User: Which surface of the DUF3303 domain-containing protein from Chloroflexota bacterium does this antibody Fv cover?

Target: MLFHITHRHNWETCPLNSDDPAGQVGDMKAVVEGNDQVTVLGSWMDAPAHKGYMIIEADNAAAIMTLCMPLVALGEMEVVPVSEFGEISDAALAAISGQ

Starting Fv: VH: QVQLTESGPGLVAPSQSLSITCTVSGFSLSLYSVHWVRQPPGKGLEWLVVIRHDDGKVYNSALKSRLSISKDNSKSQVFLKMNSLQTDDTAMYYCARLLGDVYWGQGTTLTVSS VL: DIELTQSPATLSVTPGDSVSLSCRASQSINYNLHWYQQKSHESPRLLIKYVLVLDSGIPSRFSGSGSGTDFTLSINSVETEDFGMYFCQQSNSKRRTFGGGTKLEIK

A model of the two together, with the target as the first chain:
């Protein structure tokens, strides 16, 4: 199941302003590497806005929370279930033809 | 391979000063912070100080008047100094990285005794 | 400074028992709570960071829970190599602090 994740922090919690920026960035890199339960398909930063975006694949919310704890500790995270456009369009066409 | 190694005097008389060196390898002091933590015999861990990549420093508030920290990035060395030693400063002294991948030195024992 | 209070101070158990160790913070530290193990004559070893994340190579019998001010380290089916000291540590403030520790000993 695919999820779109938005995470953000502020000026005070920005990893580059931390007491150990390289260490903090290391914790964030571990998130984008994923683990056995959560596959990270892509990760992008809007650095001026202090925001990051990920597309992930996972089967349960607890696994997402566990992987992303370093991001949750710095700020806010939104997790939204998403589908590929082809999956949605195929399902819609199938429903129309089976009416 | 990341390593941190503490070296110090071992035994010091009361009222003297402590100087301990942390020598690091496998990472740059221009990128990573190094912390000092001590542990009295049979007791818990007490955080002392951090020196940041940019030479910024944050001290344990109770010990700030007696502590100073500096480093030499080119020698990969961090220097801890503590003044006015008393017997209750007897402890194992560790240097460590505490964020990201965590690494501790093996520690060096300081005994403050006549 | 942020005070961390660990309880109990000592916990005597038989291998195979399941145990929970408590850490309480004097103010909210969000999820900035980490757990260390220390065996006799060794340096501390990171077990769990950010309440929930097991460090690499840490057995799955270790787990963490909590948020804000109350945190728990759980060990499911204690093994003989698990005896030693356990410390919590907060990174919410610039000045780090450690809890006083819980000694896990064999009964």
């Amino acid at each position: 199941m695919l999820f779109h994740i938005t995470h953000r922090h502020n000026w005070e919690t920005c990893p580059l302003n931390s007491d150990d920026p390289a260490g903090q960035v290391g914790d964030m890199k571990a998130v984008v590497e994923g683990n056995d339960q959560v596959t990270v398909l892509g990760s992008w930063m809007d650095a001026p806005a202090h925001k990051g975006y990920m597309i992930i694949e996972a089967d349960n919310a607890a696994a997402i929370m566990t992987l992303c704890m370093p991001l949750v500790a710095l700020g806010e995270m939104e997790v939204v279930p998403v589908s590929e456009f082809g999956e949605i369009s195929d399902a819609a066409l199938a429903a129309i033809s089976g009416q | 391979q990341v390593q941190l190694t503490e070296s110090g005097p071992g035994l010091v008389a009361p009222s003297q000063s402590l100087s301990i060196t942390c020598t690091v390898s496998g990472f740059s002091l221009s990128l990573y912070s190094v912390h000092w933590v001590r542990q009295p015999p049979g007791k818990g861990l007490e955080w002392l100080v951090v020196i940041r990549h940019d030479d910024g420093k944050v001290y344990n508030s109770a010990l700030k008047s007696r502590l100073s920290i500096s480093k030499d990035n080119s020698k990969s060395q961090v220097f801890l100094k503590m003044n006015s030693l008393q017997t209750d400063d007897t402890a194992m002294y560790y240097c460590a990285r505490l964020l990201g991948d965590v690494y501790w030195g093996q520690g060096t024992t300081l005994t403050v005794s006549s | 400074d942020i005070e961390l209070t660990q309880s109990p101070a000592t916990l005597s158990v038989t291998p195979g028992d399941s145990v929970s160790l408590s850490c309480r913070a004097s103010q909210s530290i969000n999820y900035n709570l980490h757990w260390y193990q220390q065996k006799s004559h060794e340096s501390p070893r990171l077990l769990i960071k950010y309440v929930l994340v097991l460090d690499s190579g840490i057995p799955s019998r270790f787990s963490g829970s909590g948020s804000g001010t109350d945190f728990t380290l759980s060990i499911n089916s204690v093994e003989t190599e698990d005896f030693g000291m356990y410390f919590c540590q907060q990174s919410n403030s610039k000045r780090r602090t450690f809890g006083g520790g819980t000694k896990l000993e064999i009964k």

Reply: It covers an acidic loop around Asp19 and Asp20, the helical stretch from Pro21 to Asp27, and a nonpolar patch at Met69, Pro70 and Ala73. All structures and binding effects here are computed, not measured.

Antibody residues carry HC or LC for heavy or light chain and are numbered sequentially along each; unlabelled residues are the target's. Each variant is built on and compared with the reference, the best design so far.

User: What does HC Tyr32→Asp/LC Tyr31→Trp do?

Reply: It is predicted to bind much worse, with no reliable pose. In the reference, HC Tyr32 in CDR-H1 rests on Ala22, and LC Tyr31 in CDR-L1 on Met69, Val72 and Ala73. Aspartate may be repelled by the acidic loop, or tryptophan may be too bulky.

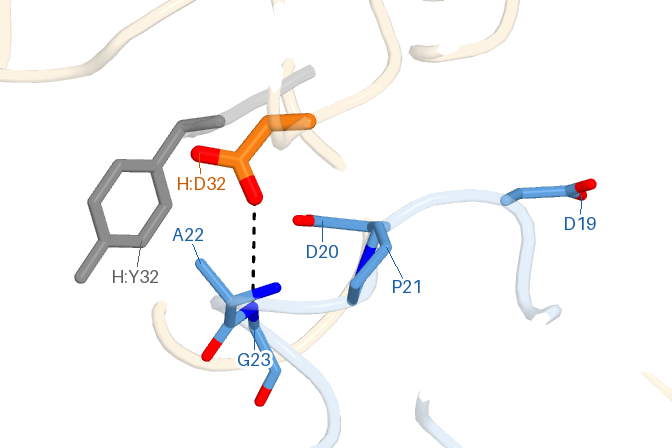
HC Tyr32→Asp near Asp20 and Ala22, with the old side chain gray, the new one orange and target residues blue. The close-ups each come from a single predicted structure, whose polar contacts are dashed; some don't hold up in repeat predictions, and the text doesn't count them.

User: And HC Tyr32→Phe/HC Arg52→Tyr/LC Tyr50→Asp?

Reply: This variant is also predicted to bind much worse, and its placement is uncertain. HC Arg52 in CDR-H2 normally forms a salt bridge with Asp19. LC Tyr50 in CDR-L2 hydrogen-bonds to Gln24 and Asp27 while covering the nonpolar patch. Removing a positive charge and adding a negative one beside Asp27 probably outweighs the lost HC Tyr32 hydroxyl.

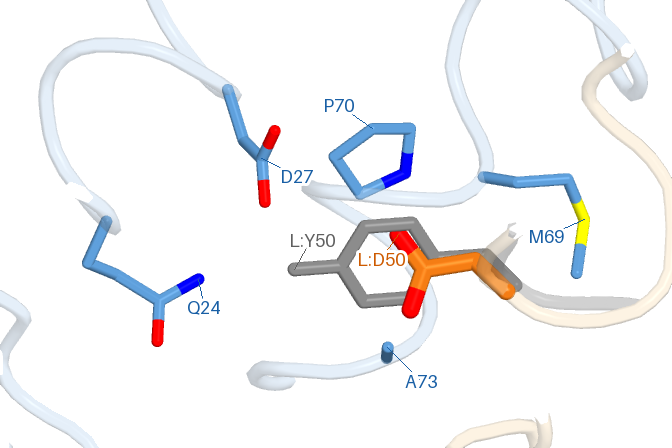
LC Tyr50→Asp, laid onto the earlier design's pose, near Gln24, Asp27 and Met69.

User: What about HC Ser33→Tyr/LC Leu52→Asn?

Reply: The pair is predicted to bind far worse, leaving no trustworthy pose. HC Ser33 in CDR-H1 hydrogen-bonds to Asp20 and the Asp19 backbone, so a ring may not fit there. Asparagine also makes a poorer partner for Met69 than the greasy LC Leu52 of CDR-L2.

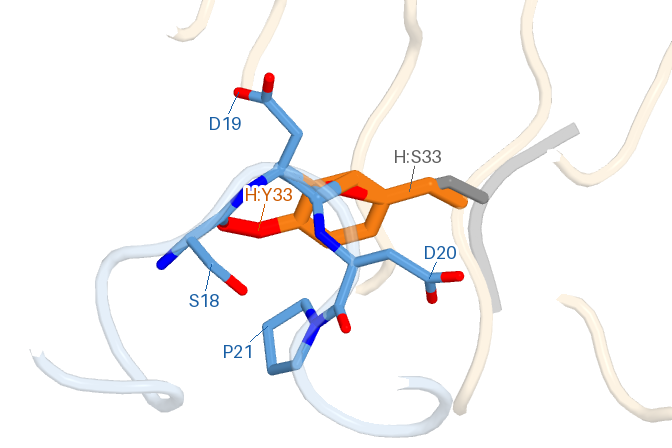
HC Ser33→Tyr beside Asp19 and Asp20.

User: How does HC Arg52→Lys/HC His53→Trp/LC Lys94→Arg fare?

Reply: It is predicted to bind much worse, without a dependable pose. HC Arg52 and LC Lys94, in CDR-L3, both contact Asp19, while HC His53 in CDR-H2 lies against Pro21. The swaps preserve charge, so altered shape or hydrogen-bond geometry is the likelier problem.

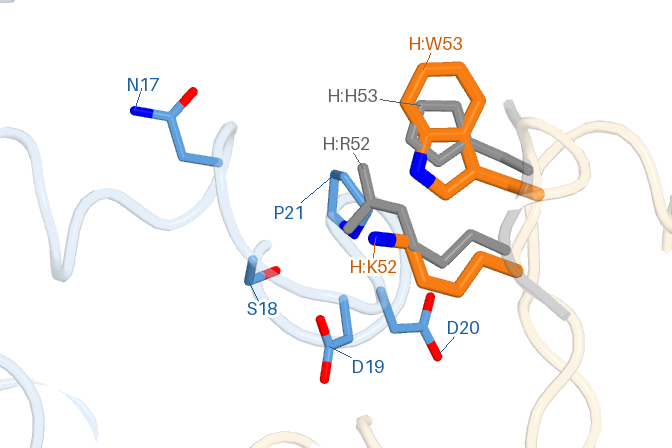
HC Arg52→Lys/HC His53→Trp near Ser18, Asp19 and Pro21.

User: Next, HC Tyr32→Ala/HC Ser33→Arg?

Reply: These mutations are predicted to bind far worse, and no clear arrangement emerges. Alanine removes the ring resting on Ala22. Arginine complements the acidic loop in charge, but may be too long for the place serine occupies against Asp20.

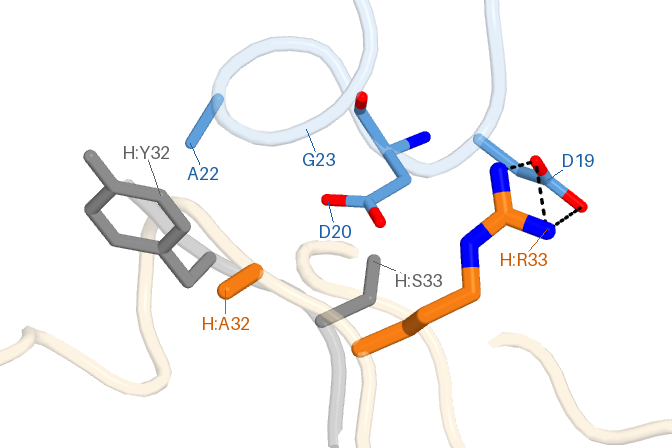
HC Tyr32→Ala/HC Ser33→Arg near Asp19, Asp20 and Ala22.

User: What happens with HC Leu99→Trp/LC Asn32→Arg/LC Tyr50→Lys?

Reply: The Fv is predicted to bind much worse and cannot be placed reliably. HC Leu99 in CDR-H3 sits against Asp20, Gly23 and Gln24, and LC Asn32 in CDR-L1 grazes Ala73. Enlarging both could crowd the interface, while lysine sacrifices the LC Tyr50 ring over the nonpolar patch.

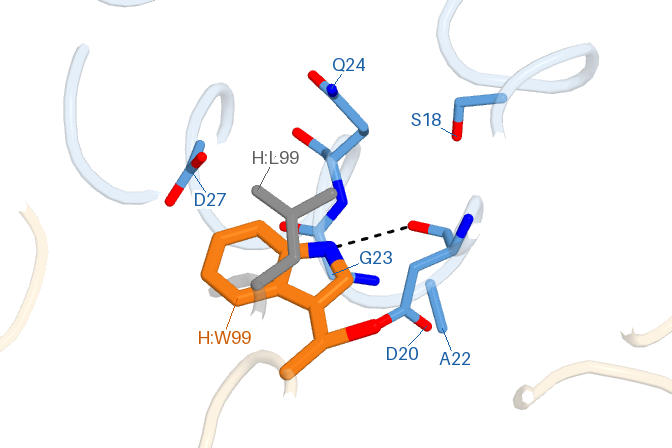
HC Leu99→Trp near Asp20, Gly23 and Gln24.

User: And HC Ser33→Ala/LC Tyr31→Gly?

Reply: This variant is predicted to bind better and becomes the reference. HC Ala33 gives up the hydrogen bond to Asp19 but keeps its backbone bond and packing with Asp20. LC Gly31 only brushes Met69 and Ala73, and LC Val53 loosens from Met69.

In exchange, LC Asn30 hydrogen-bonds to the backbones of Val72 and Ala73, and LC Asn32 to that of Ala73. Removing the ring may let CDR-L1 settle closer, though either mutation could contribute.

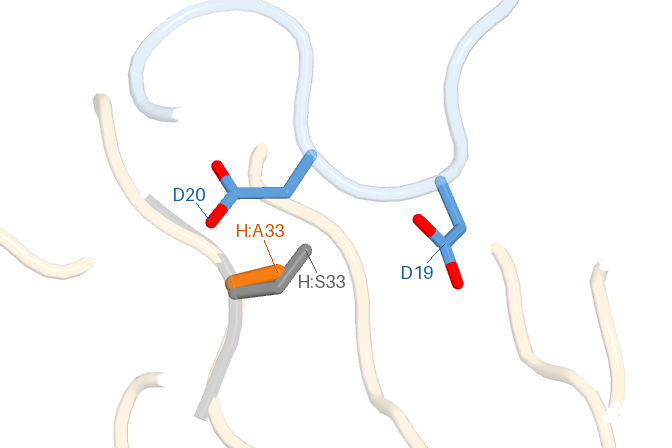
HC Ser33→Ala beside Asp19 and Asp20.

User: What about HC Leu99→Asp/HC Gly100→Tyr/LC Asn32→Pro?

Reply: That combination is predicted to bind far worse, with its pose unresolved. HC Gly100 in CDR-H3 bonds through its backbone to Gly23 and Asp27, an approach a ring could obstruct. Aspartate brings negative charge near Asp20, and proline lacks the asparagine's means of donating a hydrogen bond to Ala73.

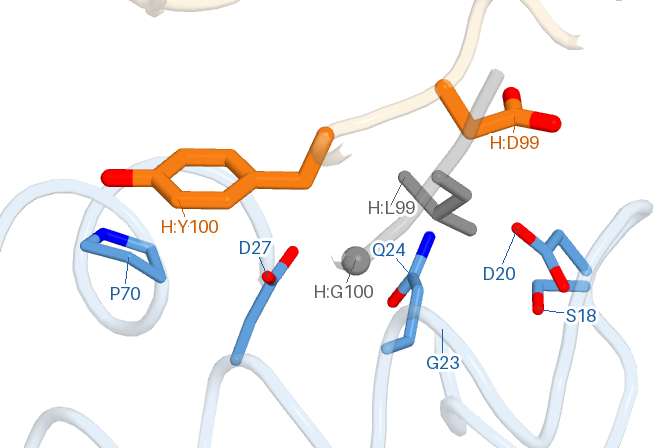
HC Leu99→Asp/HC Gly100→Tyr near Asp20, Gly23 and Asp27.

User: How about HC Asp54→Asn/HC Leu99→Ser?

Reply: It is predicted to bind much worse, with no convincing pose. Serine offers less surface than leucine to Asp20, Gly23 and Gln24, while HC Asp54 in CDR-H2 has no stable target contact to lose. The contacts do not reveal which mutation is responsible.

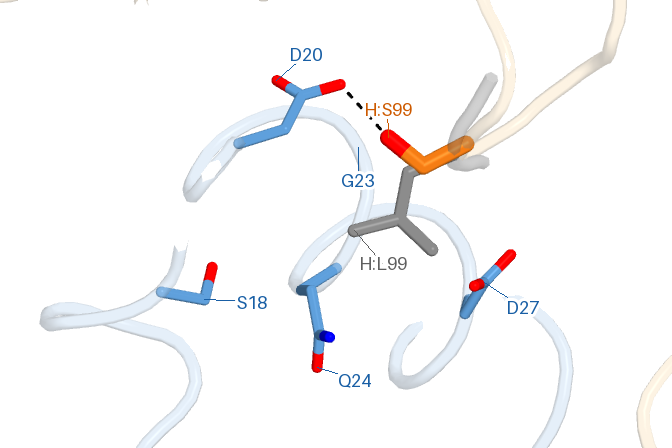
HC Leu99→Ser near Asp20, Gly23 and Gln24.

User: What does LC Gly31→Ser/LC Asn32→Asp/LC Val53→Ile do?

Reply: Again the Fv is predicted to bind far worse, and its position is uncertain. Unlike asparagine, a charged aspartate side chain cannot donate a hydrogen bond to the Ala73 backbone. Serine may also restrict CDR-L1, and isoleucine adds bulk where CDR-L2 skims Thr66, Met69 and Pro70.

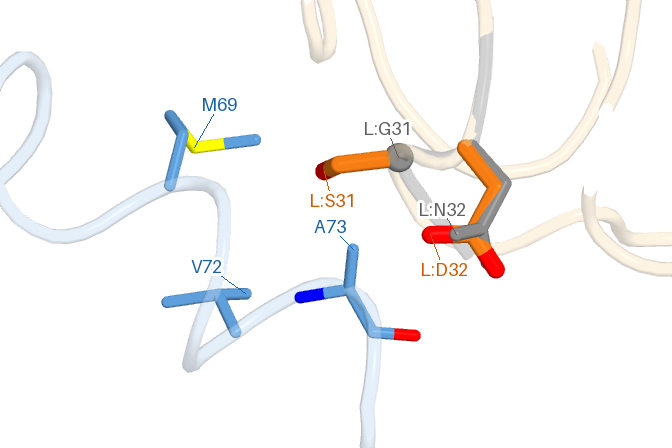
LC Gly31→Ser/LC Asn32→Asp, laid onto the earlier design's pose, near Met69, Val72 and Ala73.

User: And HC Tyr32→His/HC Leu99→Trp?

Reply: This one is predicted to bind worse. HC His32 keeps Ala22 and adds packing and a hydrogen bond with Asp20, and HC Arg52 regains a salt bridge to Asp19. However, HC Trp99 touches Asp20 and Gln24 without Gly23, and LC Tyr50 loses its Gln24 bond. The large ring may fit the helix poorly.

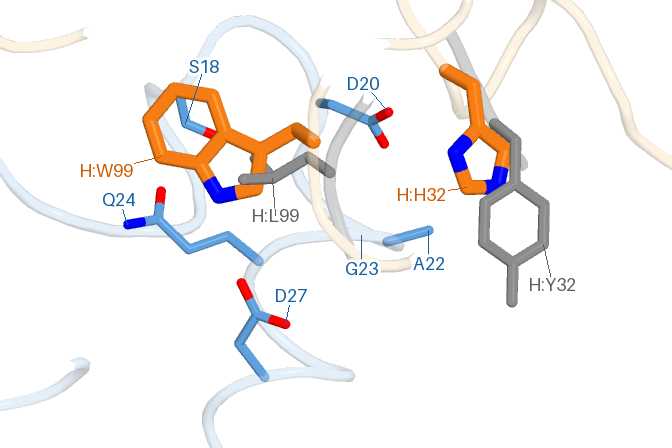
HC Tyr32→His/HC Leu99→Trp near Asp20, Ala22 and Gln24.

User: What comes of HC His53→Asp/HC Val58→Leu/HC Leu99→Ser?

Reply: It is predicted to bind better, and these mutations carry forward as the reference. HC Ser99 keeps Asp20 and Gly23 but releases Gln24, and LC Tyr50 loses its Gln24 bond. HC Asp53 only grazes Pro21, and HC Leu58, also in CDR-H2, makes no lasting contact.

Meanwhile HC Arg52 reaches Pro21, HC Tyr32 reaches Gly23, and LC Lys94 hydrogen-bonds to the Asn17 backbone. Smaller side chains may allow closer seating, but the same serine fares badly alongside HC Asp54→Asn, so its context matters.

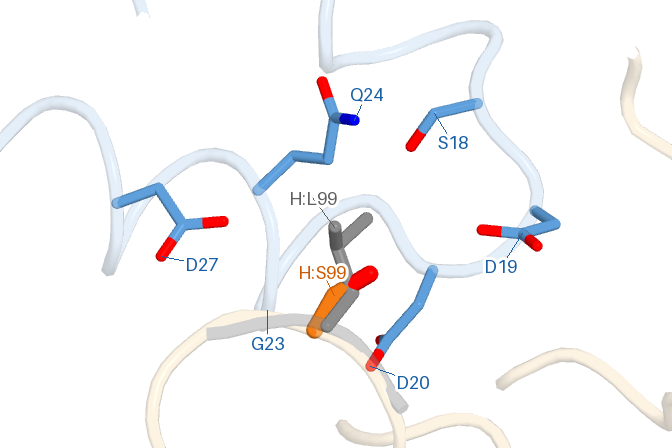
HC Leu99→Ser near Asp20, Gly23 and Gln24.

User: How does HC Ser99→Thr/LC Arg96→Lys compare?

Reply: The pair is predicted to bind worse. Threonine adds contact with Gln24, and LC Lys96 in CDR-L3 retains the arginine's salt bridge to Asp19. But HC Arg52 leaves Pro21, and LC Lys94 shifts from Asn17 to Asp19. Either mutation may disturb the fit around the loop.

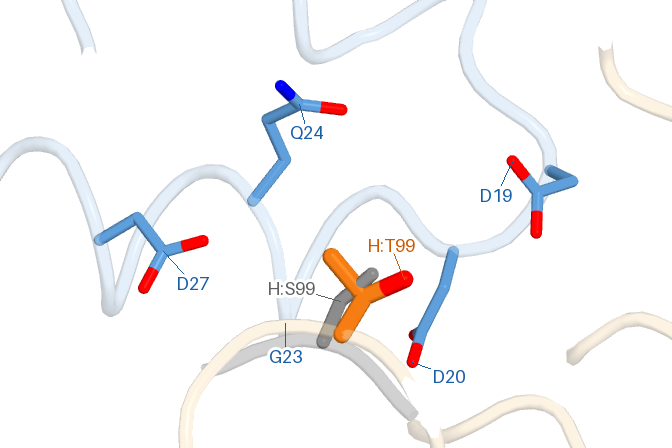
HC Ser99→Thr near Asp20, Gly23 and Gln24.

User: And HC Arg52→Lys/HC Ser99→Leu?

Reply: This variant is predicted to bind much worse. HC Lys52 keeps the Ser18 backbone bond and Asp19 packing but misses Pro21, and HC Tyr32 loses Gly23. Leucine touches Gln24 again, LC Tyr50 recovers its bond there, and LC Val53 meets Thr66. Those gains apparently do not compensate, though the contacts hardly explain so large a drop.

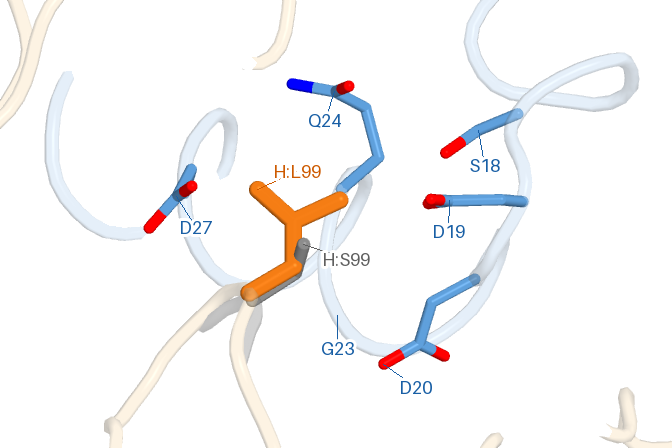
HC Ser99→Leu near Asp20, Gly23 and Gln24.

User: What about HC Ala33→His/HC Val50→Ile?

Reply: It is predicted to bind far worse, with no credible pose. HC Ala33 lies directly against Asp20, and HC Val50 in CDR-H2 just reaches Asp19. Both replacements add bulk, and histidine plausibly crowds the loop, as tyrosine and arginine may at HC position 33.

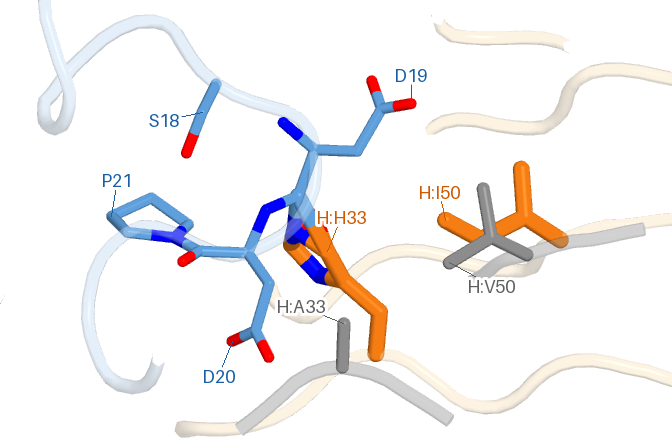
HC Ala33→His/HC Val50→Ile near Asp19 and Asp20.

User: What does HC Ser99→Thr/LC Gly31→Tyr/LC Arg96→Lys give?

Reply: It is predicted to bind much worse, a larger loss than with the threonine and lysine alone, which implicates the tyrosine. As before, threonine touches Gln24, lysine pairs with Asp19, and HC Arg52 leaves Pro21. LC Tyr31 rests on Met69 and Val72, and LC Val53 returns to Met69, but the LC Asn32 bond to Ala73 and the HC Gly100 bond to Asp27 disappear. The ring seems to prop the surfaces apart.

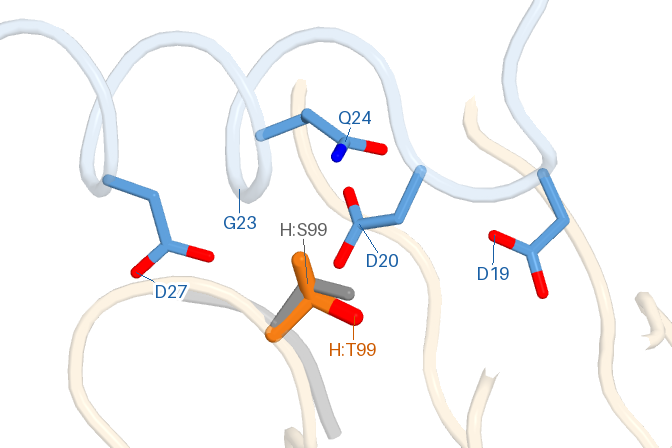
HC Ser99→Thr near Asp20, Gly23 and Asp27.

User: And HC Tyr32→Phe/HC Ala33→His/LC Lys94→Leu?

Reply: The trio is predicted to bind far worse and has no well-defined pose. Leucine cannot reproduce the side-chain hydrogen bonding of LC Lys94, which holds Asn17 and lies against Ser18. Histidine again risks crowding Asp20. Phenylalanine keeps a ring for Ala22 and Gly23, but its own effect is unknown.

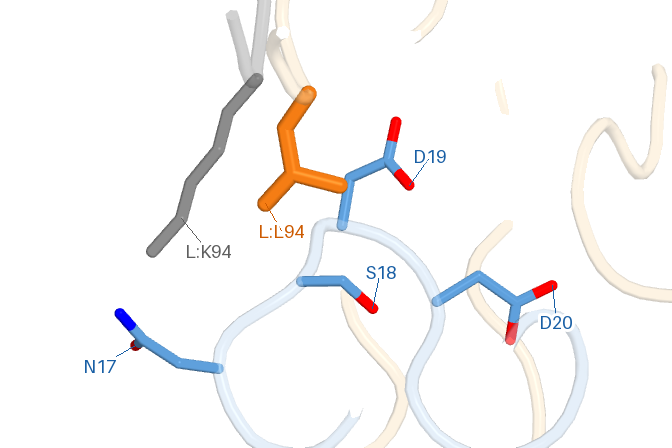
LC Lys94→Leu, laid onto the earlier design's pose, near Asn17, Ser18 and Asp19.

User: Which design is best overall, and what does this target want?

Reply: The design carrying HC Ser33→Ala/HC His53→Asp/HC Val58→Leu/HC Leu99→Ser/LC Tyr31→Gly is predicted to bind far better than the start, with a confidently modelled interface.

Final Fv: VH: QVQLTESGPGLVAPSQSLSITCTVSGFSLSLYAVHWVRQPPGKGLEWLVVIRDDDGKLYNSALKSRLSISKDNSKSQVFLKMNSLQTDDTAMYYCARLSGDVYWGQGTTLTVSS VL: DIELTQSPATLSVTPGDSVSLSCRASQSINGNLHWYQQKSHESPRLLIKYVLVLDSGIPSRFSGSGSGTDFTLSINSVETEDFGMYFCQQSNSKRRTFGGGTKLEIK

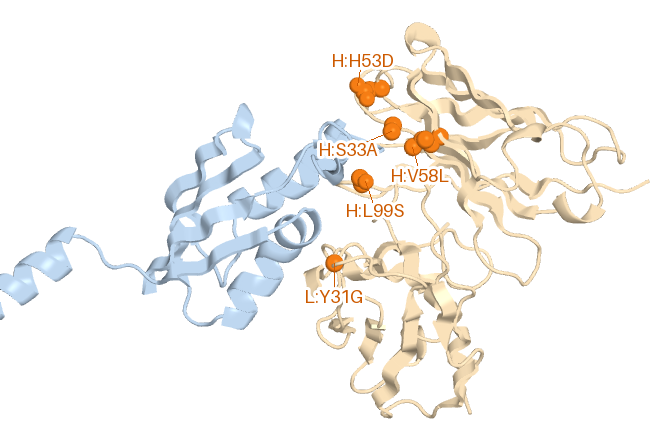
The final complex, with the target pale blue, the binder pale orange and side chains differing from the start as orange spheres.

The predictions favor long, basic side chains around the acidic loop: HC Arg52 at Ser18 and Asp19, LC Arg96 at Asp19, and LC Lys94 at Asn17. Asp27 pairs with framework LC Lys49 and with LC Tyr50, whose ring joins LC Val51 and LC Leu52 over Met69. HC Tyr32 supplies a ring against Ala22 and Gly23.

Where the chains come closest, they favor small residues: HC Ala33, HC Gly100, LC Gly31 and, in this setting, HC Ser99. These appear to leave room for backbone hydrogen bonds, including that of LC Asn32 to Ala73. They disfavor bulk at those small positions, new acids facing Asp20 or Asp27, and treating lysine and arginine as interchangeable. Because the mutations come in groups, most single-position preferences remain inferences.